# Nanobody variants against a bacterial HTH gntR-type domain-containing protein

The target was a bacterial HTH gntR-type domain-containing protein.

Target sequence: MITIDYTSRLPLYEQIVERFQMLIIKGILPSGSQMPSVRALAVDLALNPNTIQKAYSMLEQQGYIFSVKGRGNFVADVHTQICEKQNRCKADLKELVSHARELDISEEECHRLIEEIYHTEVSHD

Starting nanobody, numbered sequentially along the chain: QLQLVESGGGLVQAGGSMRLSCAASRNVFTWLLGWHRQAPGKQRELVAKIWGFVGQYADSVKGRFTISRDNTKNTVYLQMNSLKVEDTAVYYCAAYRVLGGEEYWGQGTQVTVSS

Computed backbone of the complex, before any changes:
Amino acid sequence: MITIDYTSRLPLYEQIVERFQMLIIKGILPSGSQMPSVRALAVDLALNPNTIQKAYSMLEQQGYIFSVKGRGNFVADVHTQICEKQNRCKADLKELVSHARELDISEEECHRLIEEIYHTEVSHD
Amino acid sequence: QLQLVESGGGLVQAGGSMRLSCAASRNVFTWLLGWHRQAPGKQRELVAKIWGFVGQYADSVKGRFTISRDNTKNTVYLQMNSLKVEDTAVYYCAAYRVLGGEEYWGQGTQVTVSS
């Protein structure tokens, strides 16, 4: 579950972008579905419409949504964006493991940590 | 605050059909809406959810159940066809406020499918 955190250092529009990115990537907001209008979402969340507009503009620039004139904004097919996030995550993981090896953390301990993460069940209702 | 009220449940024979309704006390057109069910002795499970007008379904109900909404009535529906005894459960309406993170539940409606 993704929520807005007013204590975060990120501007609100960036938090909105990140939350929608993850909802779209996880398929919670499926490809081809219509985004709420900027005004409707701003009223619902009690936020300035300009903040929502900026977030939607950024999402469109990144390819997560697209505009259809007279129809609104729609969730895009994000196969490329998923691949890019996965590749970045893999690269970050390699860098982290390289640092762990420099600190004499054994390969066996790294495997144990990975098993802990993958065997921790996440309940999605 | 949001109130969700389910209706339409009851007793139905296997192979039959039934439509559940869930009325929201305010507009929910920016919200993710869904139906969950809980059979006796089992955990509550997602049945269907709808974002905008696009529905997604649990594998166990695909092709038999259809979720839909009427934003003018603040209502979400679950059309259940080809009902099986396994579909017997209390069905709960749920609404999830996108970005706000709030989640609201109805009190549930019993669906009983007899053989």
């Amino acid at each position: 579950m993704i929520t807005i955190d007013y204590t975060s250092r990120l501007p609100l529009y960036e938090q909105i972008v990140e939350r929608f990115q993850m909802l779209i990537i996880k398929g919670i907001l499926p490809s081809g579905s219509q985004m709420p209008s900027v005004r409707a979402l701003a009223v619902d969340l009690a936020l300035n419409p300009n903040t929502i507009q900026k977030a939607y503009s950024m999402l469109e620039q990144q390819g997560y949504i697209f505009s259809v004139k007279g129809r609104g904004n729609f969730v895009a097919d994000v196969h490329t964006q998923i691949c890019e996030k996965q590749n970045r995550c893999k690269a970050d993981l390699k860098e982290l493991v390289s640092h762990a090896r420099e600190l004499d953390i054994s390969e066996e301990e790294c495997h144990r940590l990975i098993e802990e993460i993958y065997h921790t069940e996440v309940s999605h209702d | 605050q949001l109130q969700l009220v389910e209706s339409g449940g009851g007793l139905v024979q296997a192979g039959g059909s039934m439509r559940l309704s869930c009325a929201a006390s305010r507009n929910v057109f920016t919200w993710l809406l869904g139906w969950h069910r809980q059979a006796p002795g089992k955990q509550r499970e997602l049945v269907a959810k709808i974002w905008g007008f696009v529905g997604q379904y649990a594998d166990s109900v695909k092709g038999r159940f259809t979720i839909s909404r009427d934003n003018t009535k603040n209502t979400v529906y679950l059309q259940m066809n080809s009902l099986k005894v396994e579909d017997t459960a209390v069905y709960y309406c749920a609404a999830y406020r996108v970005l706000g993170g709030e989640e609201y539940w109805g009190q549930g409606t019993q669906v009983t499918v007899s053989s």

All structures and binding outcomes described here were computed predictions rather than measurements.

## Round 1: Phe53Asn

Phe53, in the binder's CDR2, had no persistent target contact. The predicted outcome of Phe53Asn for target engagement was an improvement. Asn53 made no lasting contact either, but nearby binder Trp51 gained packing against target Ser33, suggesting an indirect effect through the loop. This variant became the reference, the best design so far and the basis for further changes.

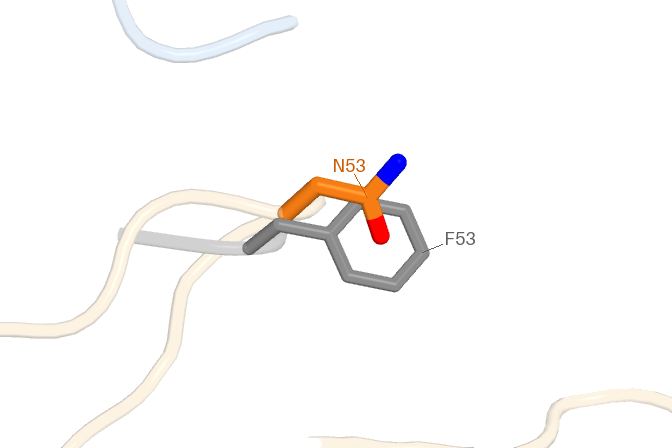
Phe53Asn is shown with the old side chain gray and the new one orange; target residues, blue in other close-ups, are too distant to appear. Dashes in these pictures mark polar contacts in a single prediction; only those that persist from model to model count as bonds in the text.

## Round 2: Gly101Glu

Gly101, in CDR3, had no stable partner on the target. The binder carrying Gly101Glu roughly matched the reference in predicted binding. The glutamate also found no partner, so its charge apparently added little, and it was not retained.

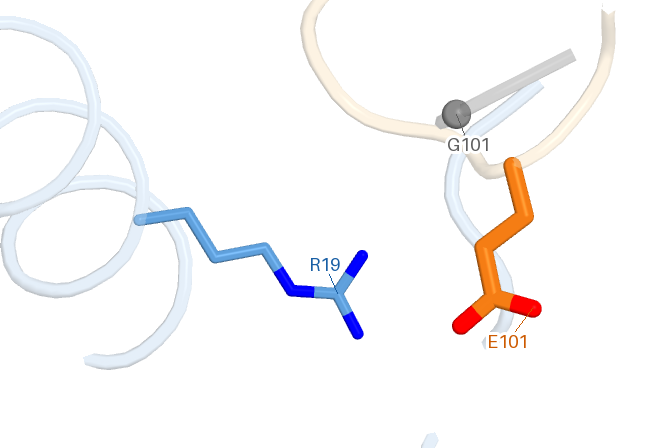
Gly101Glu is shown with target Arg19.

## Round 3: Arg97Asp

CDR3 residue Arg97 formed a salt bridge with target Asp44 and hydrogen-bonded to its backbone. When Arg97Asp was introduced, the computed verdict was severe impairment. No reliable bound arrangement emerged. Reversing the charge probably turned attraction to Asp44 into repulsion, and Arg97 was kept.

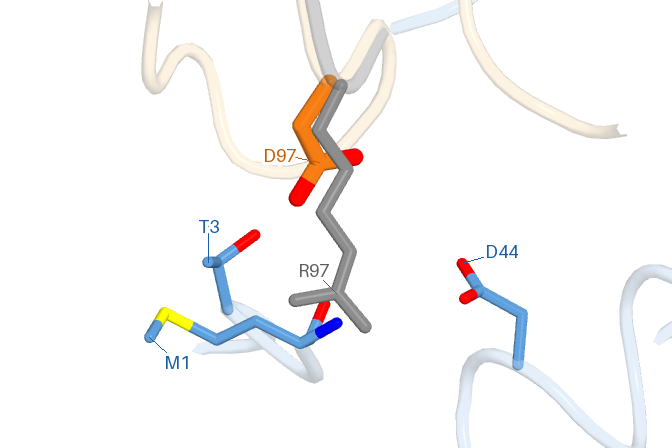
Arg97Asp is shown with target Met1, Thr3 and Asp44.

## Round 4: Val98Tyr and Leu99Asn

In CDR3, Val98 rested against target Phe20, and Leu99 against target Ile16, Phe20, Leu41 and Leu45. Together, Val98Tyr and Leu99Asn strongly disfavored predicted binding, and the binder could not be placed with confidence. A polar amide would suit this hydrophobic patch poorly, and tyrosine might crowd it, but their effects were not separated. Both were discarded.

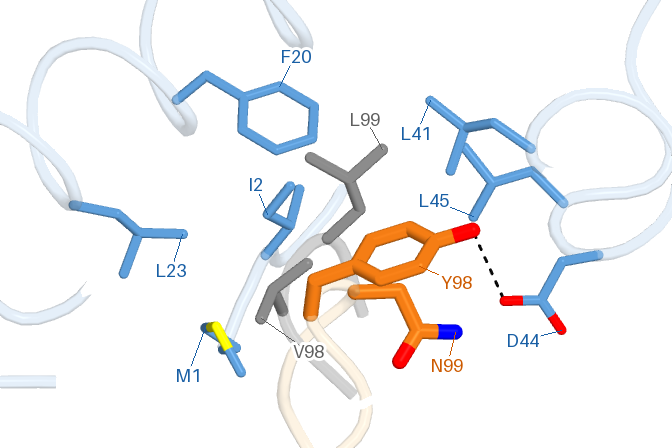
Val98Tyr and Leu99Asn are shown with target residues including Phe20, Leu23, Leu41 and Leu45.

## Round 5: Leu99Trp and Gly101Phe

Binder Leu99 occupied that same patch, while Gly101 lacked a regular contact. The variant with Leu99Trp and Gly101Phe was predicted to bind far less strongly than the reference. Its position on the target was too uncertain to assign contacts. Either aromatic group may have been too bulky, and neither was kept.

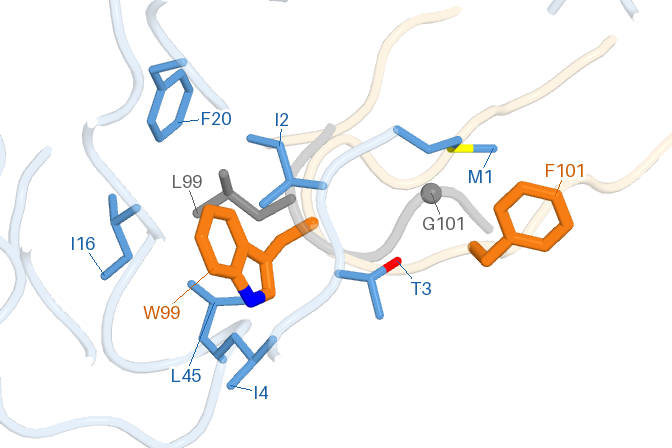
Leu99Trp and Gly101Phe are shown with target residues including Ile4, Ile16, Phe20 and Leu45.

## Round 6: Gly52Ala

Gly52, in CDR2, only grazed target Gln34. With Gly52Ala, the binder's modelled hold was neither tighter nor looser. The added methyl group packed against Gln34, but packing was lost between binder Thr30 and target Asp44, and between binder Trp51 and target Ser33. These shifts may have cancelled out, and the reference stood.

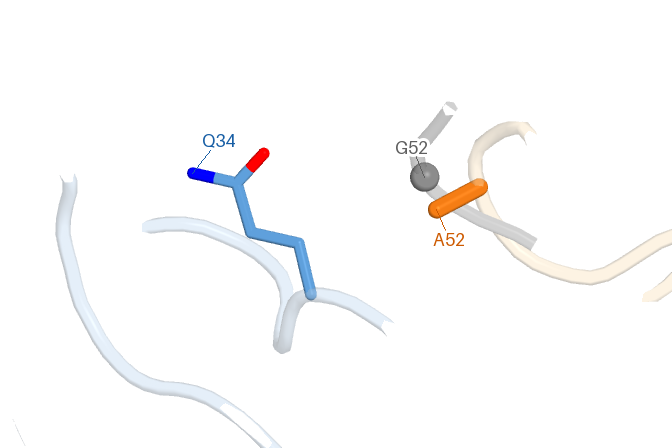
Gly52Ala is shown with target Gln34.

## Round 7: Tyr96Leu and Gly100Leu

Neither Tyr96 nor Gly100, both in CDR3, touched the target consistently in the reference. Tyr96Leu with Gly100Leu improved predicted engagement. Leu96 brushed target Asp125, and Leu100 settled against target Leu45. Extra hydrophobic contact offered one explanation, although neither change could be credited alone. Both entered the reference.

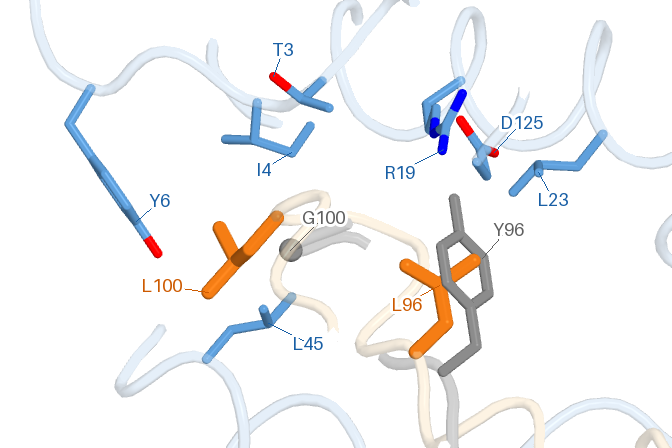
Tyr96Leu and Gly100Leu are shown with target residues including Ile4, Tyr6, Leu45 and Asp125.

## Round 8: Phe29Ala and Trp51Phe

Phe29, in CDR1, had no sustained contact in the reference, whereas CDR2 residue Trp51 lay against target Leu29, Pro30 and Pro36. The binder carrying Phe29Ala and Trp51Phe approximately equalled the reference in computed binding. Ala29 remained unengaged, Phe51 exchanged Pro30 for Ser33, and binder Lys49 gained hydrogen bonds to the backbone of target Gly27 and Ile28. Binder Thr30 lost its packing against target Asp44. The smaller ring seemed tolerated, but the pair was not adopted.

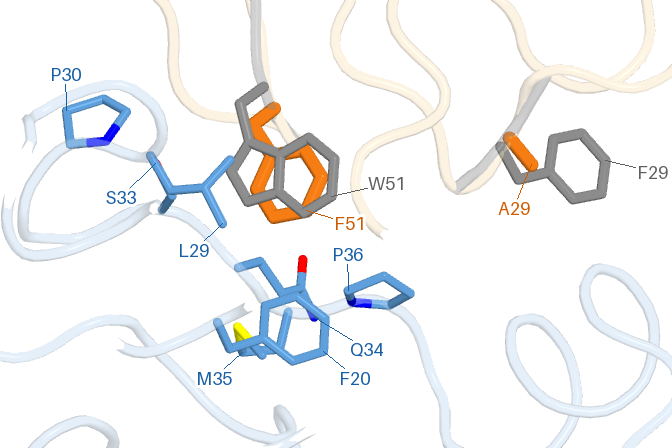
Phe29Ala and Trp51Phe are shown with target residues including Leu29, Pro30, Ser33 and Pro36.

## Round 9: Gly101Ile

Binder Gly101 now made glancing contact with target Met1 and Thr3. When Gly101Ile was introduced, predicted binding was impaired. Ile101 packed against both residues, and binder Phe29 and Leu96 gained contact with target Ala40 and Met1, respectively, while binder Thr30 lost packing against target Asp44. The contacts did not readily explain the decline; a branched side chain may have constrained the loop. Glycine was kept.

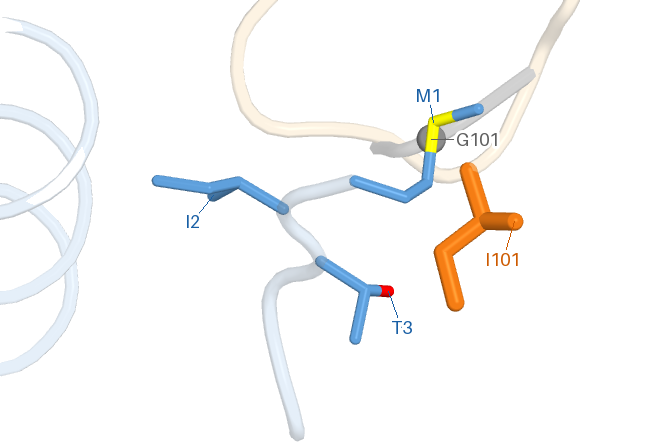
Gly101Ile is shown with target Met1, Ile2 and Thr3.

## Round 10: Leu32Phe and Leu100Phe

Leu32, in CDR1, lightly touched target Ile28, and binder Leu100 lay against target Leu45. Leu32Phe with Leu100Phe strongly disfavored modelled binding. Phe32 reached target Leu23, Ile28 and Leu29, and Phe100 added target Tyr6. However, binder Val98 lost its backbone hydrogen bond to target Arg19 and its packing against Leu23, while binder Leu99 lost target Leu41. The added bulk may have displaced CDR3, and the pair was dropped.

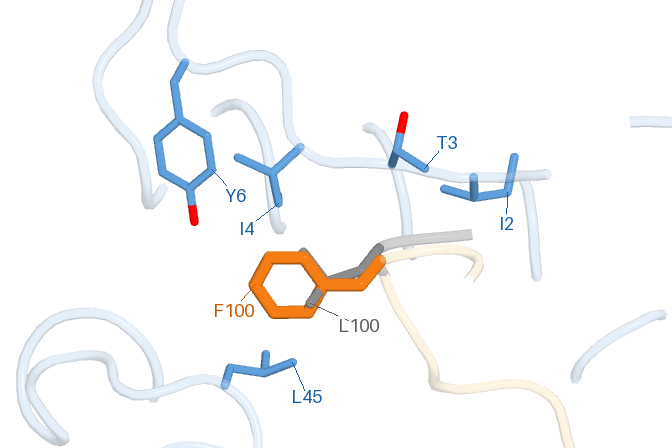
Leu100Phe is shown with target Ile2, Thr3, Ile4, Tyr6 and Leu45.

## Round 11: Leu32Phe and Arg97Lys

Binder Leu32 skimmed target Ile28, while Arg97 held both the side chain and backbone of target Asp44. The variant with Leu32Phe and Arg97Lys was predicted to bind much more weakly than the reference. Phe32 met target Ile28 and Leu29, and Lys97 rested against Asp44 without either polar interaction. Binder Val98 and Leu99 lost the same contacts as in round 10, which cast suspicion on the shared Phe32 without isolating it. Neither change was retained.

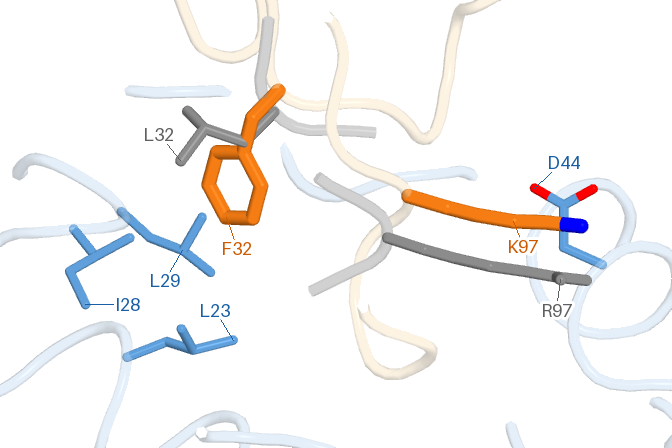
Leu32Phe and Arg97Lys are shown with target Leu23, Ile28, Leu29 and Asp44.

## Round 12: Phe29Ser

Binder Phe29 still lacked a consistent partner. With Phe29Ser, the predicted hold on the target was tighter. Ser29 only just reached target Ala40, and binder Leu100 gained packing against target Tyr6. A small polar residue may have suited this peripheral CDR1 position better than an unengaged aromatic ring. The change joined the reference.

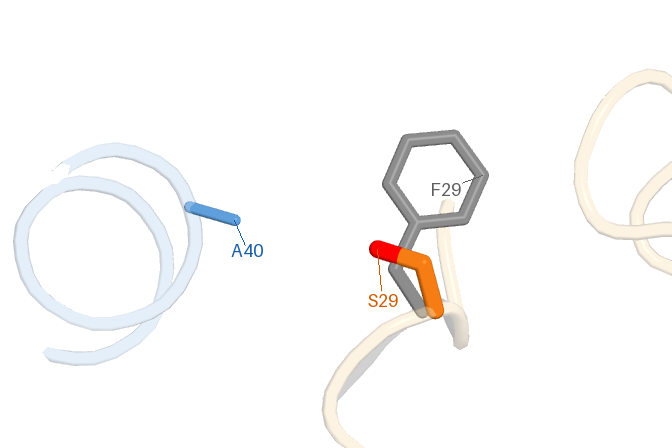
Phe29Ser is shown with target Ala40.

## Round 13: Thr30Lys

Thr30, in CDR1, nestled against target Pro36, Ala40 and Leu41 and hydrogen-bonded to Asp44. The outcome of Thr30Lys was a large loss of predicted engagement, with no dependable model of the complex. Although lysine could complement the charge of Asp44, it was probably too long for this site. Threonine stayed.

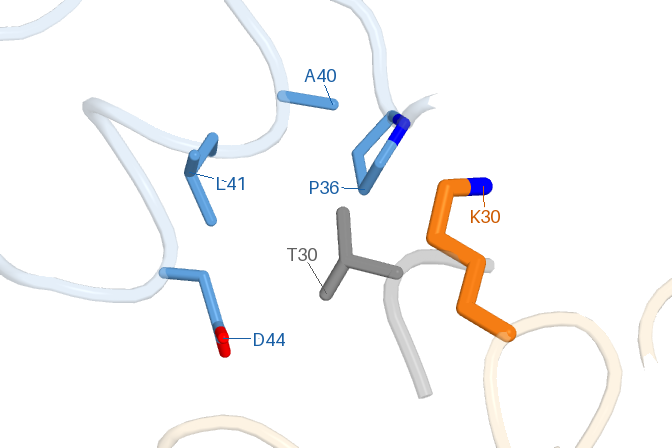
Thr30Lys is shown with target Pro36, Ala40, Leu41 and Asp44.

## Round 14: Trp51Phe and Gln56Glu

In CDR2, Trp51 covered target Leu29, Pro30 and Pro36, while Gln56 touched Pro30 and hydrogen-bonded to the backbone of target Gly27. The binder carrying Trp51Phe and Gln56Glu was about level with the reference in predicted binding. Glu56 kept only the Pro30 contact. Phe51 packed against target Leu29, Ser33, Met35 and Pro36 and made a backbone hydrogen bond to Ser33, and binder Lys49 again bonded to target Gly27 and Ile28. Gains may have balanced losses, and the reference was unchanged.

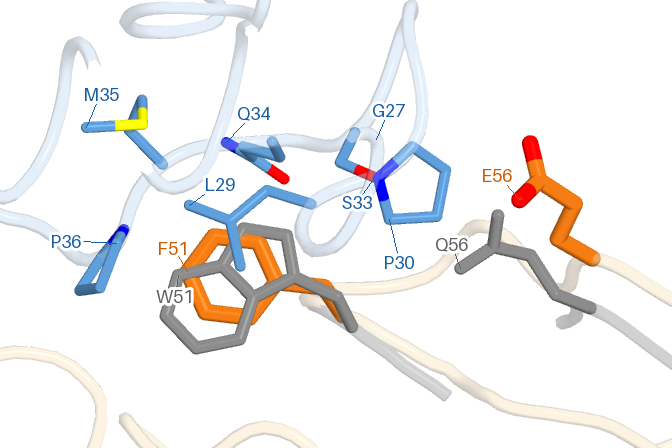
Trp51Phe and Gln56Glu are shown with target residues including Gly27, Leu29, Pro30, Ser33 and Pro36.

## Round 15: Leu99Phe

Binder Leu99 sat among target Ile16, Phe20, Leu41 and Leu45 and shared a backbone-to-backbone hydrogen bond with target Ile4. When Leu99Phe was introduced, the computed verdict was impairment. Phe99 preserved these interactions and added packing against target Ile4 and Arg19, so lost contacts were not the explanation. Leucine, which was kept, may have fitted the patch better than a rigid ring.

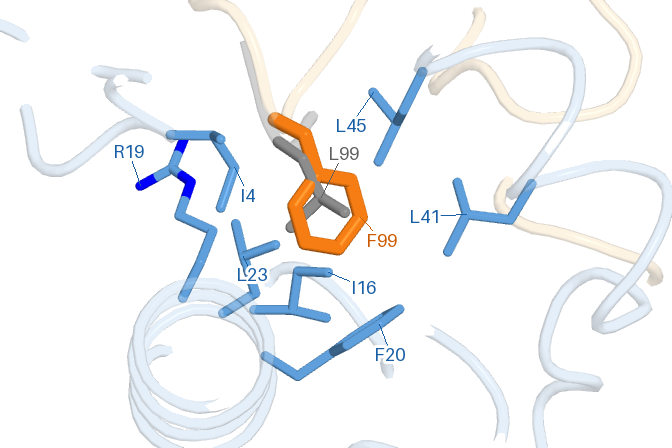
Leu99Phe is shown with target residues including Ile4, Ile16, Arg19, Phe20, Leu41 and Leu45.

## Round 16: Leu100Asn

Binder Leu100 lay against target Ile4, Tyr6 and Leu45. Leu100Asn had an essentially neutral influence on predicted binding. Asn100 merely grazed target Thr3 and Arg19. At target Asp44, binder Trp31 gained a hydrogen bond, while Arg26 lost its salt bridge and Arg97 its bond to the backbone. The packing of Leu100 thus appeared dispensable, although the reference retained it.

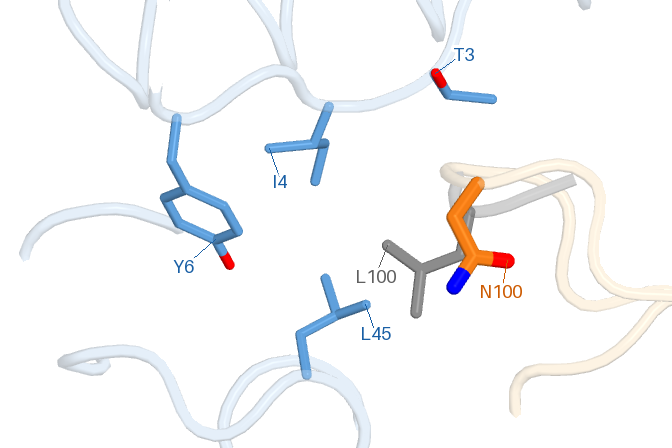
Leu100Asn is shown with target Thr3, Ile4, Tyr6 and Leu45.

## Round 17: Gln56Glu

Binder Gln56 contacted target Pro30 and hydrogen-bonded to the Gly27 backbone. The Gln56Glu variant was predicted to bind less strongly than the reference. Glu56 kept the packing but lost the bond, probably because a carboxylate cannot donate a hydrogen bond to a backbone carbonyl. This suggested that Trp51Phe had compensated in round 14. Glutamine was kept.

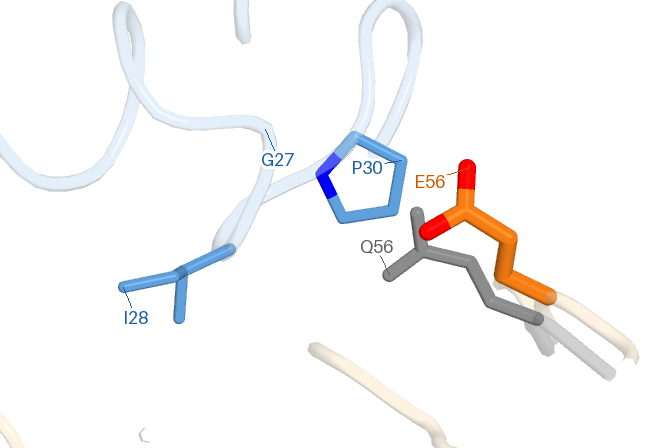
Gln56Glu is shown with target Gly27, Ile28 and Pro30.

## Round 18: Gln56Leu and Leu99Phe

Binder Gln56 engaged target Gly27 and Pro30, and Leu99 occupied the hydrophobic patch around target Phe20. With Gln56Leu and Leu99Phe, the modelled hold was far looser. Leu56 touched Pro30 without bonding to Gly27, and Phe99 repeated its round 15 contacts. Binder Arg26 lost its salt bridge to target Asp44, and binder Trp51 lost Pro30. Removing the amide apparently compounded the cost of Phe99, and neither change was kept.

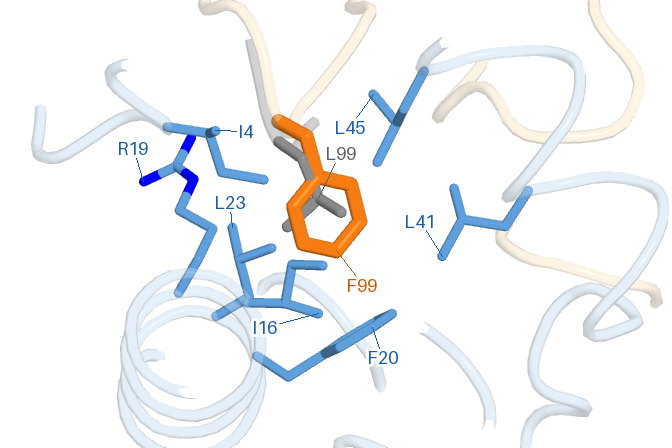
Leu99Phe is shown with target residues including Ile16, Phe20, Leu23, Leu41 and Leu45.

## Final design and target preferences

The best design was the round 12 reference, carrying Phe29Ser, Phe53Asn, Tyr96Leu and Gly100Leu. It ranked far above the start in predicted binding, and its interface was modelled with moderate confidence.

Final sequence: QLQLVESGGGLVQAGGSMRLSCAASRNVSTWLLGWHRQAPGKQRELVAKIWGNVGQYADSVKGRFTISRDNTKNTVYLQMNSLKVEDTAVYYCAALRVLLGEEYWGQGTQVTVSS

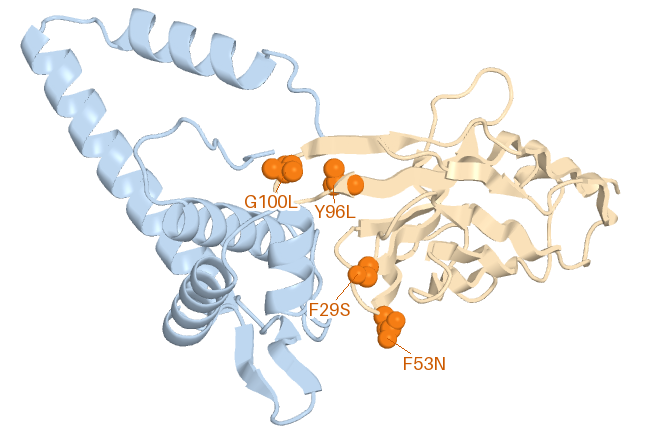
The final complex is shown with the target pale blue, the binder pale orange and the side chains that differ from the start as orange spheres.

The predictions favored a binder with leucine at position 99, seated among target Ile16, Phe20, Leu41 and Leu45, and with compact Thr30 and positively charged Arg97 engaging target Asp44. Binder Arg26 also paired with Asp44 but was never varied. Along the target loop from Gly27 to Pro36, binder position 56 preferred the hydrogen-bond donor glutamine, and position 51 accepted either aromatic residue examined. Small polar residues were favored over phenylalanine at peripheral binder positions 29 and 53. Leucines at 96 and 100 helped as a pair, although 100 also tolerated asparagine.

The predictions disfavored a negative charge at binder position 97, lysine at 30, phenylalanine at 99, isoleucine at 101 and uncompensated loss of the donor at 56. Phenylalanine at 32 was suspect, though tested only in combinations. Overall, they favored preserving close fit and polar pairing over enlarging side chains to add contacts.